The target is IraM, an anti-adapter protein from Cronobacter. Its binding site spans strands, loops and a helix, mixing aromatic and aliphatic side chains with polar groups and positively charged arginines.

Target sequence: MNWRVVDSVVSTDTNSVFTLISSQQSFKLILWYKATFYLSSGDTLSINGASITVNNHPVELTLYRTTVYNARFWQTIVNSNTHCAGNHRQSVGRCGYRRKCKLLYCPFQKH

The binder is an antibody Fv, starting as: VH: QITLKESGPTLVKPTQTLTLTCTFSGFSLSTSDVVVSWIRQPPGKALEWLASILLVDLKEYNPSLKSRLTVTKDTSKNQVVLTMTNMDPVDTATYYCARSGEDGFPYWGQGTLVTVSS VL: DIQMTQSPSSLSTSVGDRVTITCRASQDVIFLLAWYQQKPGKAPKLLIYDADSLESGVASRFSGSGSGTDFTFTISSLQPEDVATYFCQQSFYTPETFGQGTKLEIK

Numbering runs sequentially along each chain. Binder residues are labelled heavy or light, and unlabelled residues belong to IraM. All structures and binding effects here come from a structure prediction model, not from experiments. Each trial makes swaps in the reference, the best design so far, and is compared with it.

## Trial 1: two phenylalanines

What do light F31Q in CDR-L1 and light F92V in CDR-L3 do?

Prediction: They are expected to reduce affinity sharply. Light F31 lies against R72, F73 and T76, and light F92 against W32 and F73. Without these rings no reliable pose emerges, perhaps because too much hydrophobic packing is lost.

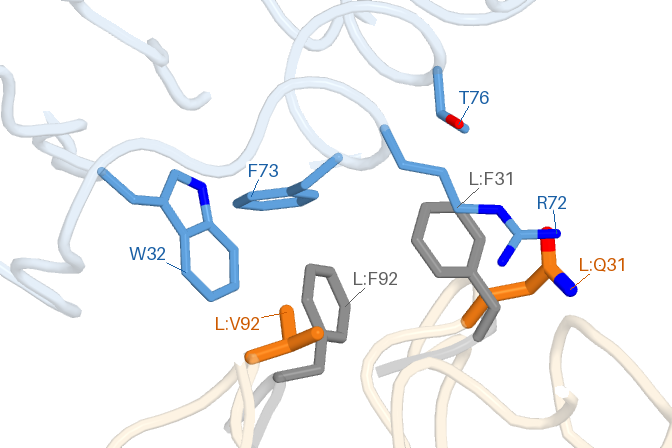
Light F31Q and light F92V near W32, R72, F73 and T76, with old side chains gray, new ones orange and target residues blue. Each close-up shows one of several predicted models, with close polar atoms joined by dashes; the description keeps to bonds found in a majority of the models.

## Trial 2: moving a charge

How does heavy D33N in CDR-H1 fare with heavy G101D in CDR-H3?

Prediction: The pair is expected to enhance affinity and becomes the reference. Heavy N33 keeps the aspartate's contact with F27, adds V68 and hydrogen-bonds to the K28 backbone, plausibly because an amide can donate where a carboxylate cannot. Heavy 101 only grazes V68 before and after, though neither swap is tested alone.

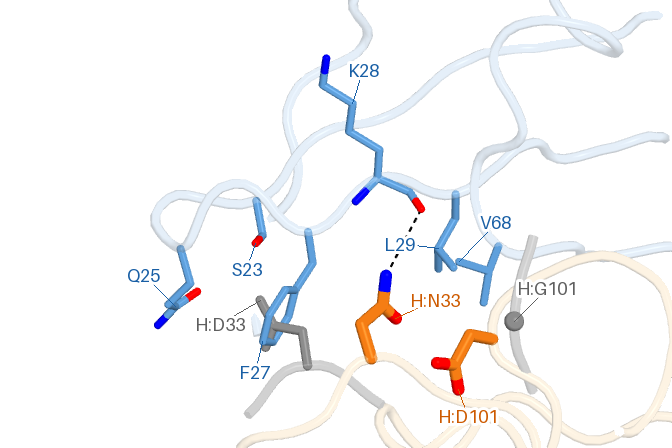
Heavy D33N and heavy G101D with F27, K28, L29 and V68.

## Trial 3: tyrosine in CDR-H2

What happens with heavy L54Y?

Prediction: A large reduction in affinity is expected. The leucine rests on L29, whereas the tyrosine meets T66 and hydrogen-bonds to its backbone. Neighbouring contacts change too, suggesting that the bulky ring shifts the loop.

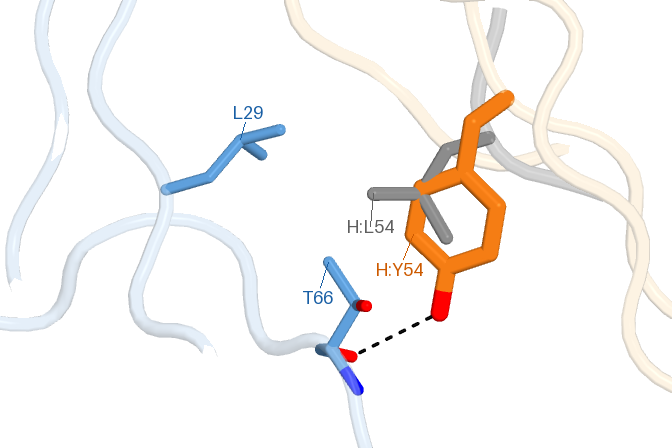
Heavy L54Y beside L29 and T66.

## Trial 4: aspartate and leucine

What follows from heavy S100D in CDR-H3 plus light F31L?

Prediction: These swaps are expected to reduce affinity. Light L31 holds R72 but loses the ring's reach to F73 and T76. Heavy 100 has no lasting target contact as either residue.

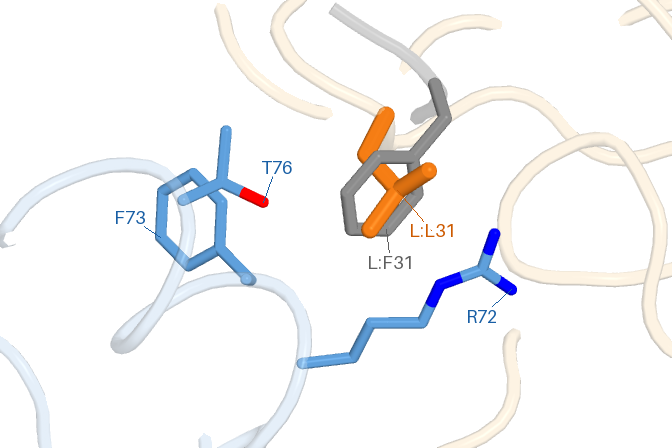
Light F31L beside R72, F73 and T76.

## Trial 5: leucine alone

And light F31L by itself?

Prediction: Affinity is expected to hold steady, and the reference stays. Packing on F73 and T76 is lost again, perhaps offset by a hydrogen bond from light S53 to R72. This points to heavy S100D as the previous trial's liability, for reasons the contacts do not reveal.

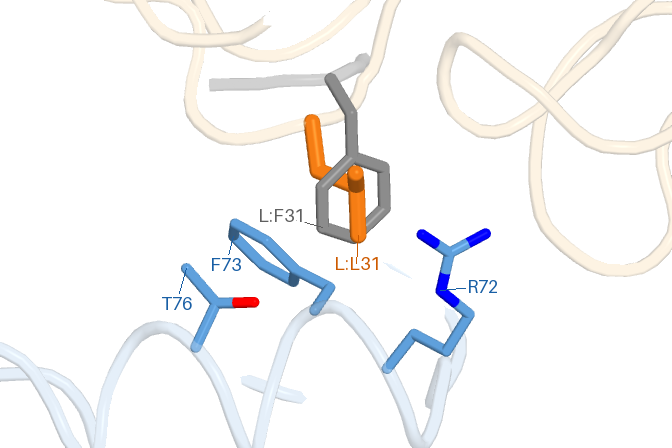
The single swap light F31L with R72, F73 and T76.

## Trial 6: larger side chains

How do heavy L54F and light F31W perform together?

Prediction: They are expected to reduce affinity greatly. Light W31 retains the helix contacts and adds a hydrogen bond to T76, while heavy F54 trades L29 for T66. The resemblance to heavy L54Y makes the heavy-chain ring the likelier cause.

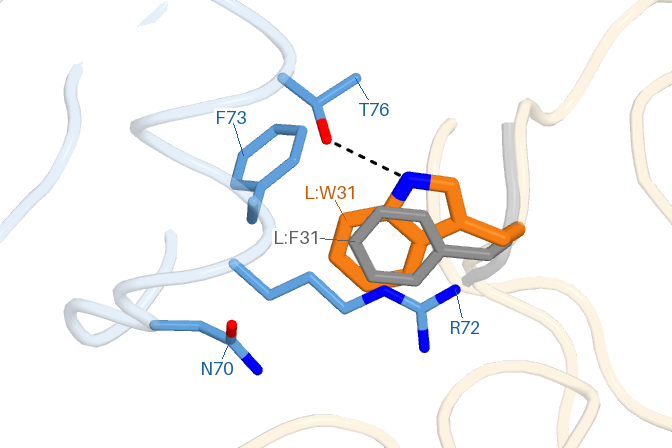
Light F31W among N70, R72, F73 and T76.

## Trial 7: glutamine in CDR-L3

What does light S91Q change?

Prediction: Reduced affinity is expected. The hydrogen bond to R65 survives, since it uses the binder's backbone, but heavy L54 loses L29. The longer side chain gains nothing and may nudge the antibody's seating.

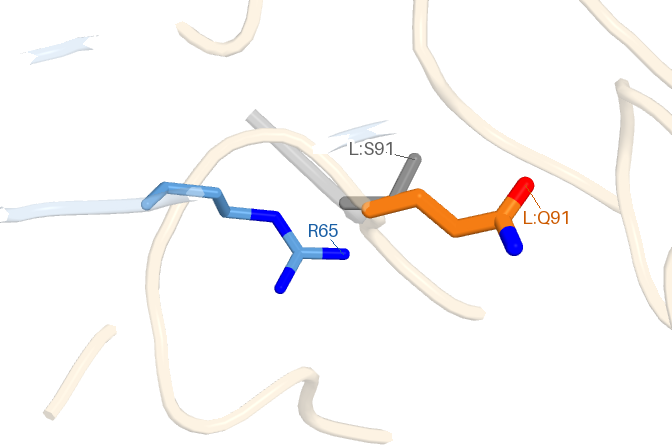
Light S91Q next to R65.

## Trial 8: smaller side chains

What comes of heavy N33G with light E96A in CDR-L3?

Prediction: This combination is expected to reduce affinity severely. Glycine gives up the K28 backbone bond and scarcely reaches F27 or V68. Alanine loses both packing and a salt bridge with R65. Either loss could matter.

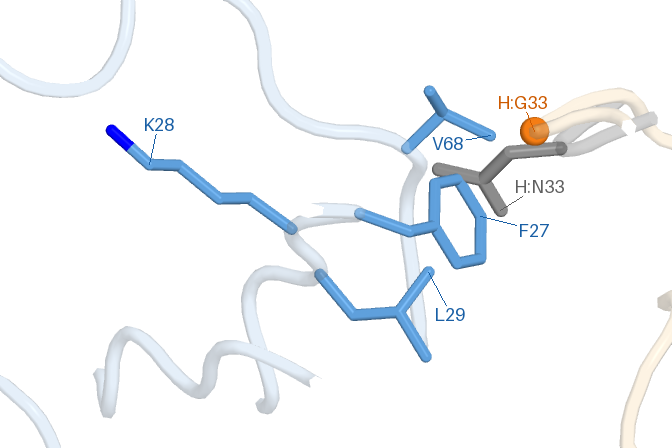
Heavy N33G with F27, K28, L29 and V68.

## Trial 9: one more carbon

Does heavy V36I in CDR-H1 matter?

Prediction: Expected affinity is essentially unchanged, and the swap is not kept. Neither side chain steadily touches IraM, which fits a conservative change going unnoticed.

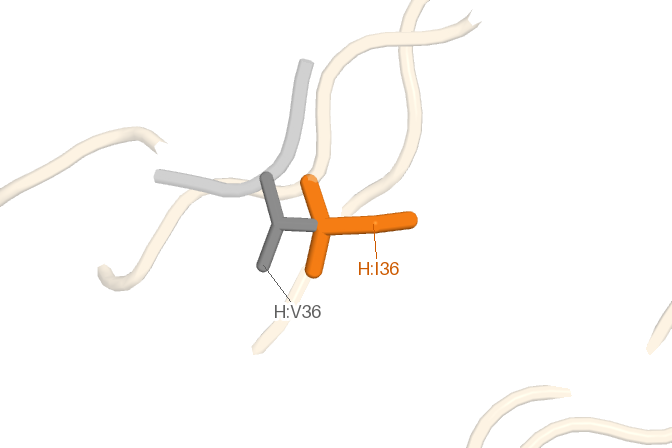
Heavy V36I, with no target residue close enough to draw.

## Trial 10: threonines to rings

What about heavy T31F in CDR-H1 and light T94F in CDR-L3?

Prediction: Together they are expected to reduce affinity steeply. Heavy T31 only brushes F27, while light T94 hydrogen-bonds to the Y64 backbone. The variant cannot be placed with confidence, so crowding by the rings is only a guess.

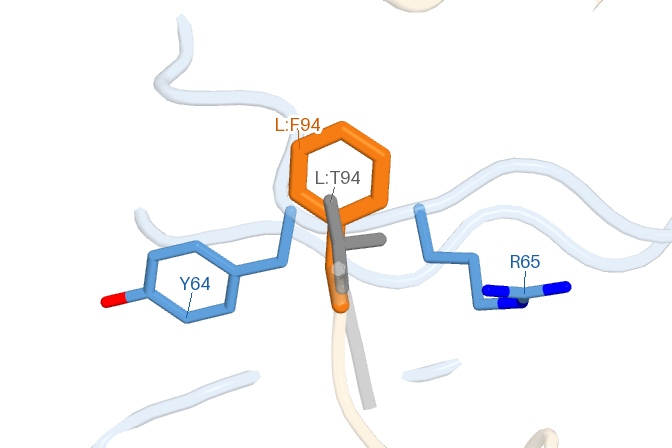
Light T94F beside Y64 and R65.

## Trial 11: an acid in CDR-H2

How does heavy L54D compare?

Prediction: It is expected to reduce affinity. Leucine's packing on L29 gives way to glancing contact with L29 and T66. A short, charged side chain probably cannot replace that hydrophobic surface.

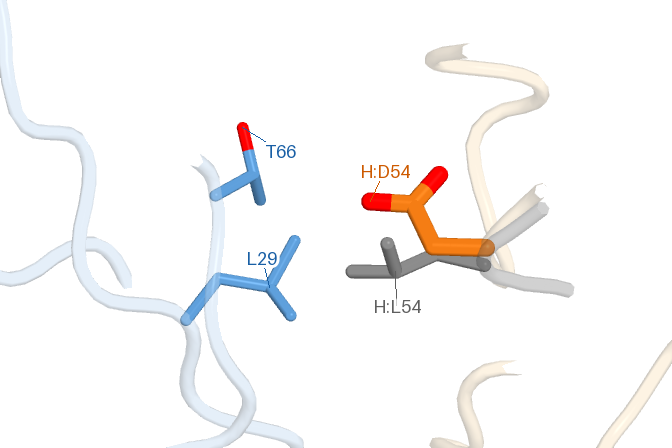
Heavy L54D near L29 and T66.

## Trial 12: branched side chains

What do light F31I and light T94V bring?

Prediction: Enhanced affinity is expected, and both swaps enter the reference. Light I31 keeps R72 and F73 but loses T76, and light S53 gains a hydrogen bond to R72. Light V94 exchanges the Y64 backbone bond for packing on R65, whose hydrocarbon stem may suit a nonpolar residue of threonine's size. The credit cannot be divided.

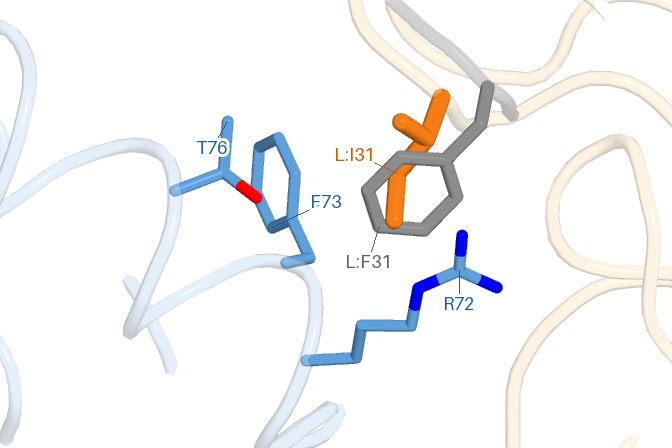
Light F31I with R72, F73 and T76.

## Trial 13: the heavy-chain rim

What is the effect of heavy S32L in CDR-H1 with heavy D101E?

Prediction: The pair is expected to leave affinity about level and is not kept. Despite their extra length, heavy L32 still only skims F27, and heavy E101 only skims V68.

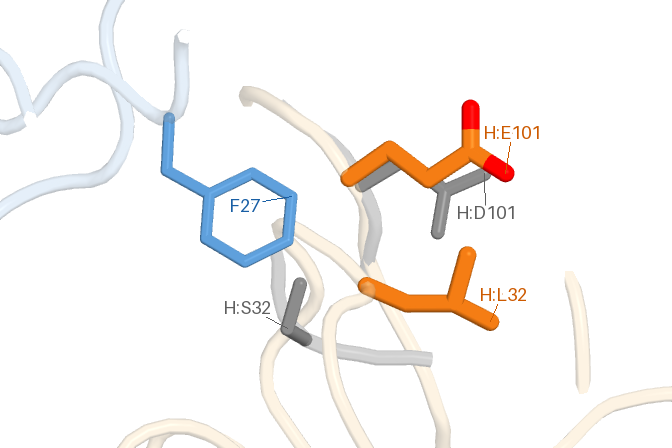
Heavy S32L and heavy D101E, shown with F27.

## Trial 14: longer polar residues

What if light D50E in CDR-L2 accompanies light S91Q?

Prediction: Little change in affinity is expected, so the reference stands. Light E50 keeps the hydrogen bonds to N70 and R72 and adds a salt bridge to R72, while light Q91 keeps its backbone bond to R65. The bridge may offset glutamine's earlier cost, although the reference has since changed.

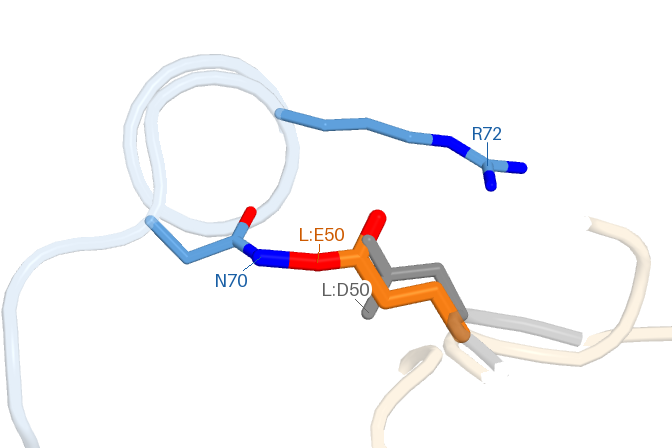
Light D50E beside N70 and R72.

## Trial 15: alanine in CDR-L2

Where does light E55A lead?

Prediction: This swap is expected to enhance affinity and joins the reference. Neither residue has a stable target contact, but heavy E102 now rests against Y69. The benefit appears indirect, perhaps through altered charge or loop positioning.

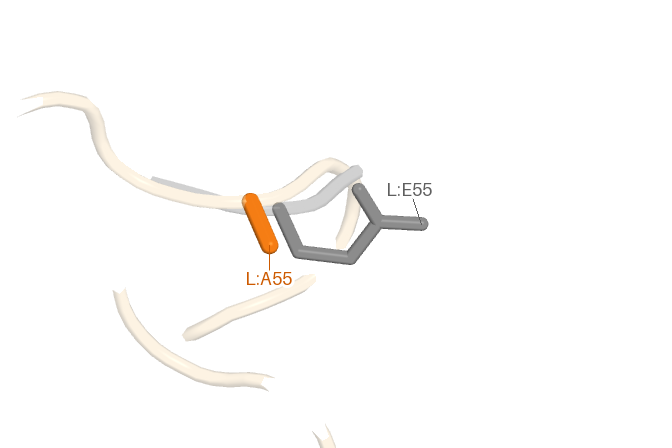
Light E55A, with no target residue within drawing range.

## Trial 16: leucine isomers

How do heavy L58I in CDR-H2 and light L32I in CDR-L1 fare?

Prediction: Affinity is expected to stay similar, and the leucines remain. Heavy I58 still meets I47 and T66, and light I32 still meets F73, although light I31 slips off that ring. Both sites seem to tolerate different branching.

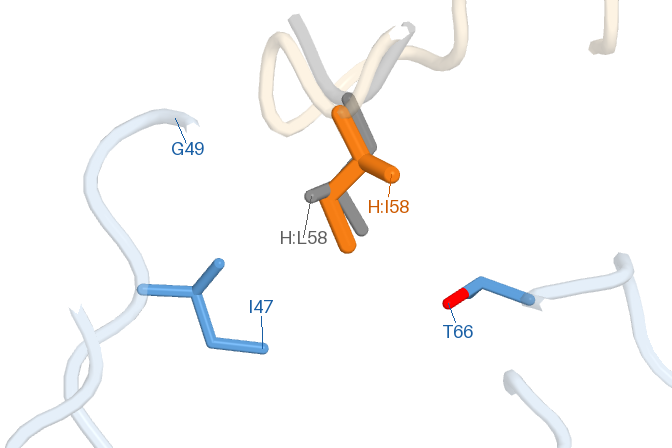
Heavy L58I near I47, G49 and T66.

## Trial 17: lysine and isoleucine

What results from heavy V56K in CDR-H2 plus light S91I?

Prediction: The swaps are expected to reduce affinity. Lysine abandons valine's packing on W3 and L29, a hydrophobic patch unlikely to welcome a charge. Light I91 preserves the backbone bond to R65, but its bulk may also contribute.

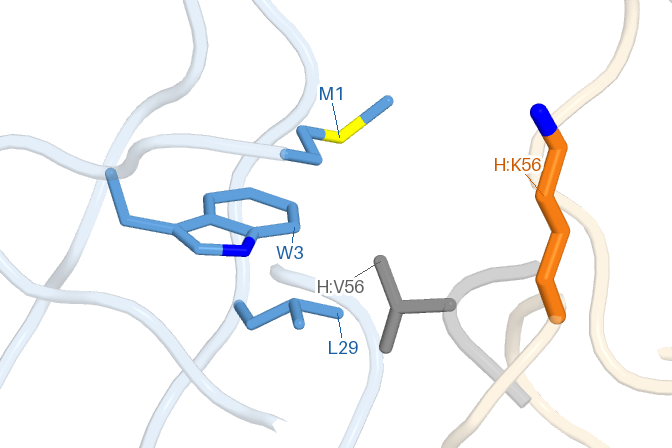
Heavy V56K with M1, W3 and L29.

## Trial 18: CDR-H2 neighbours

How does heavy L54Y behave alongside heavy L55V?

Prediction: A reduction in affinity is expected. Heavy L54, which in this reference lies on T66 and T67, becomes a tyrosine that bonds to the T66 backbone but loses T67. Heavy V55 retains F27. Packing on V68 and Y69 is lost elsewhere, again suggesting that the ring disturbs the fit.

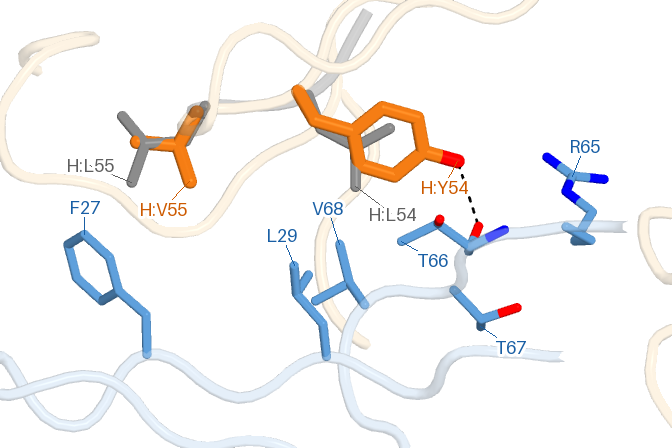
Heavy L54Y and heavy L55V with F27, L29, T66, T67 and V68.

## The final design

The best design carries heavy D33N and heavy G101D with light F31I, light T94V and light E55A. Together they are expected to enhance affinity greatly over the start, and the interface is modelled with confidence.

Final sequence: VH: QITLKESGPTLVKPTQTLTLTCTFSGFSLSTSNVVVSWIRQPPGKALEWLASILLVDLKEYNPSLKSRLTVTKDTSKNQVVLTMTNMDPVDTATYYCARSDEDGFPYWGQGTLVTVSS VL: DIQMTQSPSSLSTSVGDRVTITCRASQDVIILLAWYQQKPGKAPKLLIYDADSLASGVASRFSGSGSGTDFTFTISSLQPEDVATYFCQQSFYVPETFGQGTKLEIK

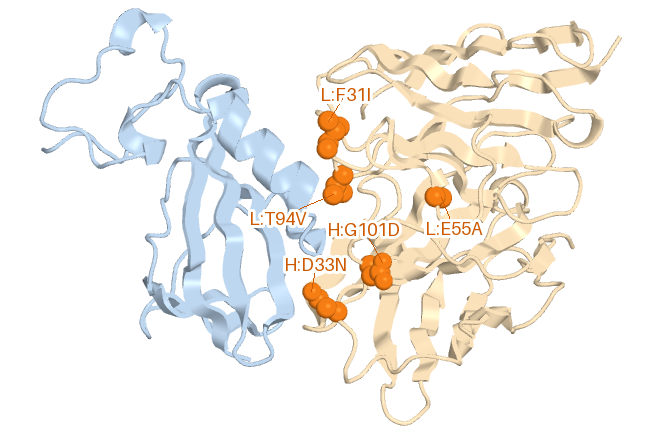
The final complex, with IraM pale blue, the binder pale orange and side chains that differ from the start as orange spheres.

## What IraM wants from a binder

The predictions favor acidic partners for the site's arginines, with hydrophobic packing alongside. R65 pairs with heavy E60 and light E96, touches light V94 and bonds to the backbone of light S91. R72 pairs with light D52 and hydrogen-bonds with light D50 and light S53.

Around F73 and W32, they favor nonpolar side chains: aliphatic ones serve at light 30 to 32, with aromatic ones at light 92 and 93. On the heavy side, the preferred design has asparagine at heavy 33 for the K28 backbone, and leucine or valine at heavy 54, 55, 56 and 58 to cover W3, F27, L29, I47, T66 and T67. Away from direct contact, alanine is preferred to glutamate at light 55.

The predictions argue against a ring or aspartate at heavy 54, and against glutamine alone at light 91. Paired swaps also cast doubt on aspartate at heavy 100, lysine at heavy 56, rings at heavy 31 and light 94, and trimming heavy N33, light F92 or light E96. An added hydrogen bond does not ensure better predicted affinity if the surrounding fit suffers.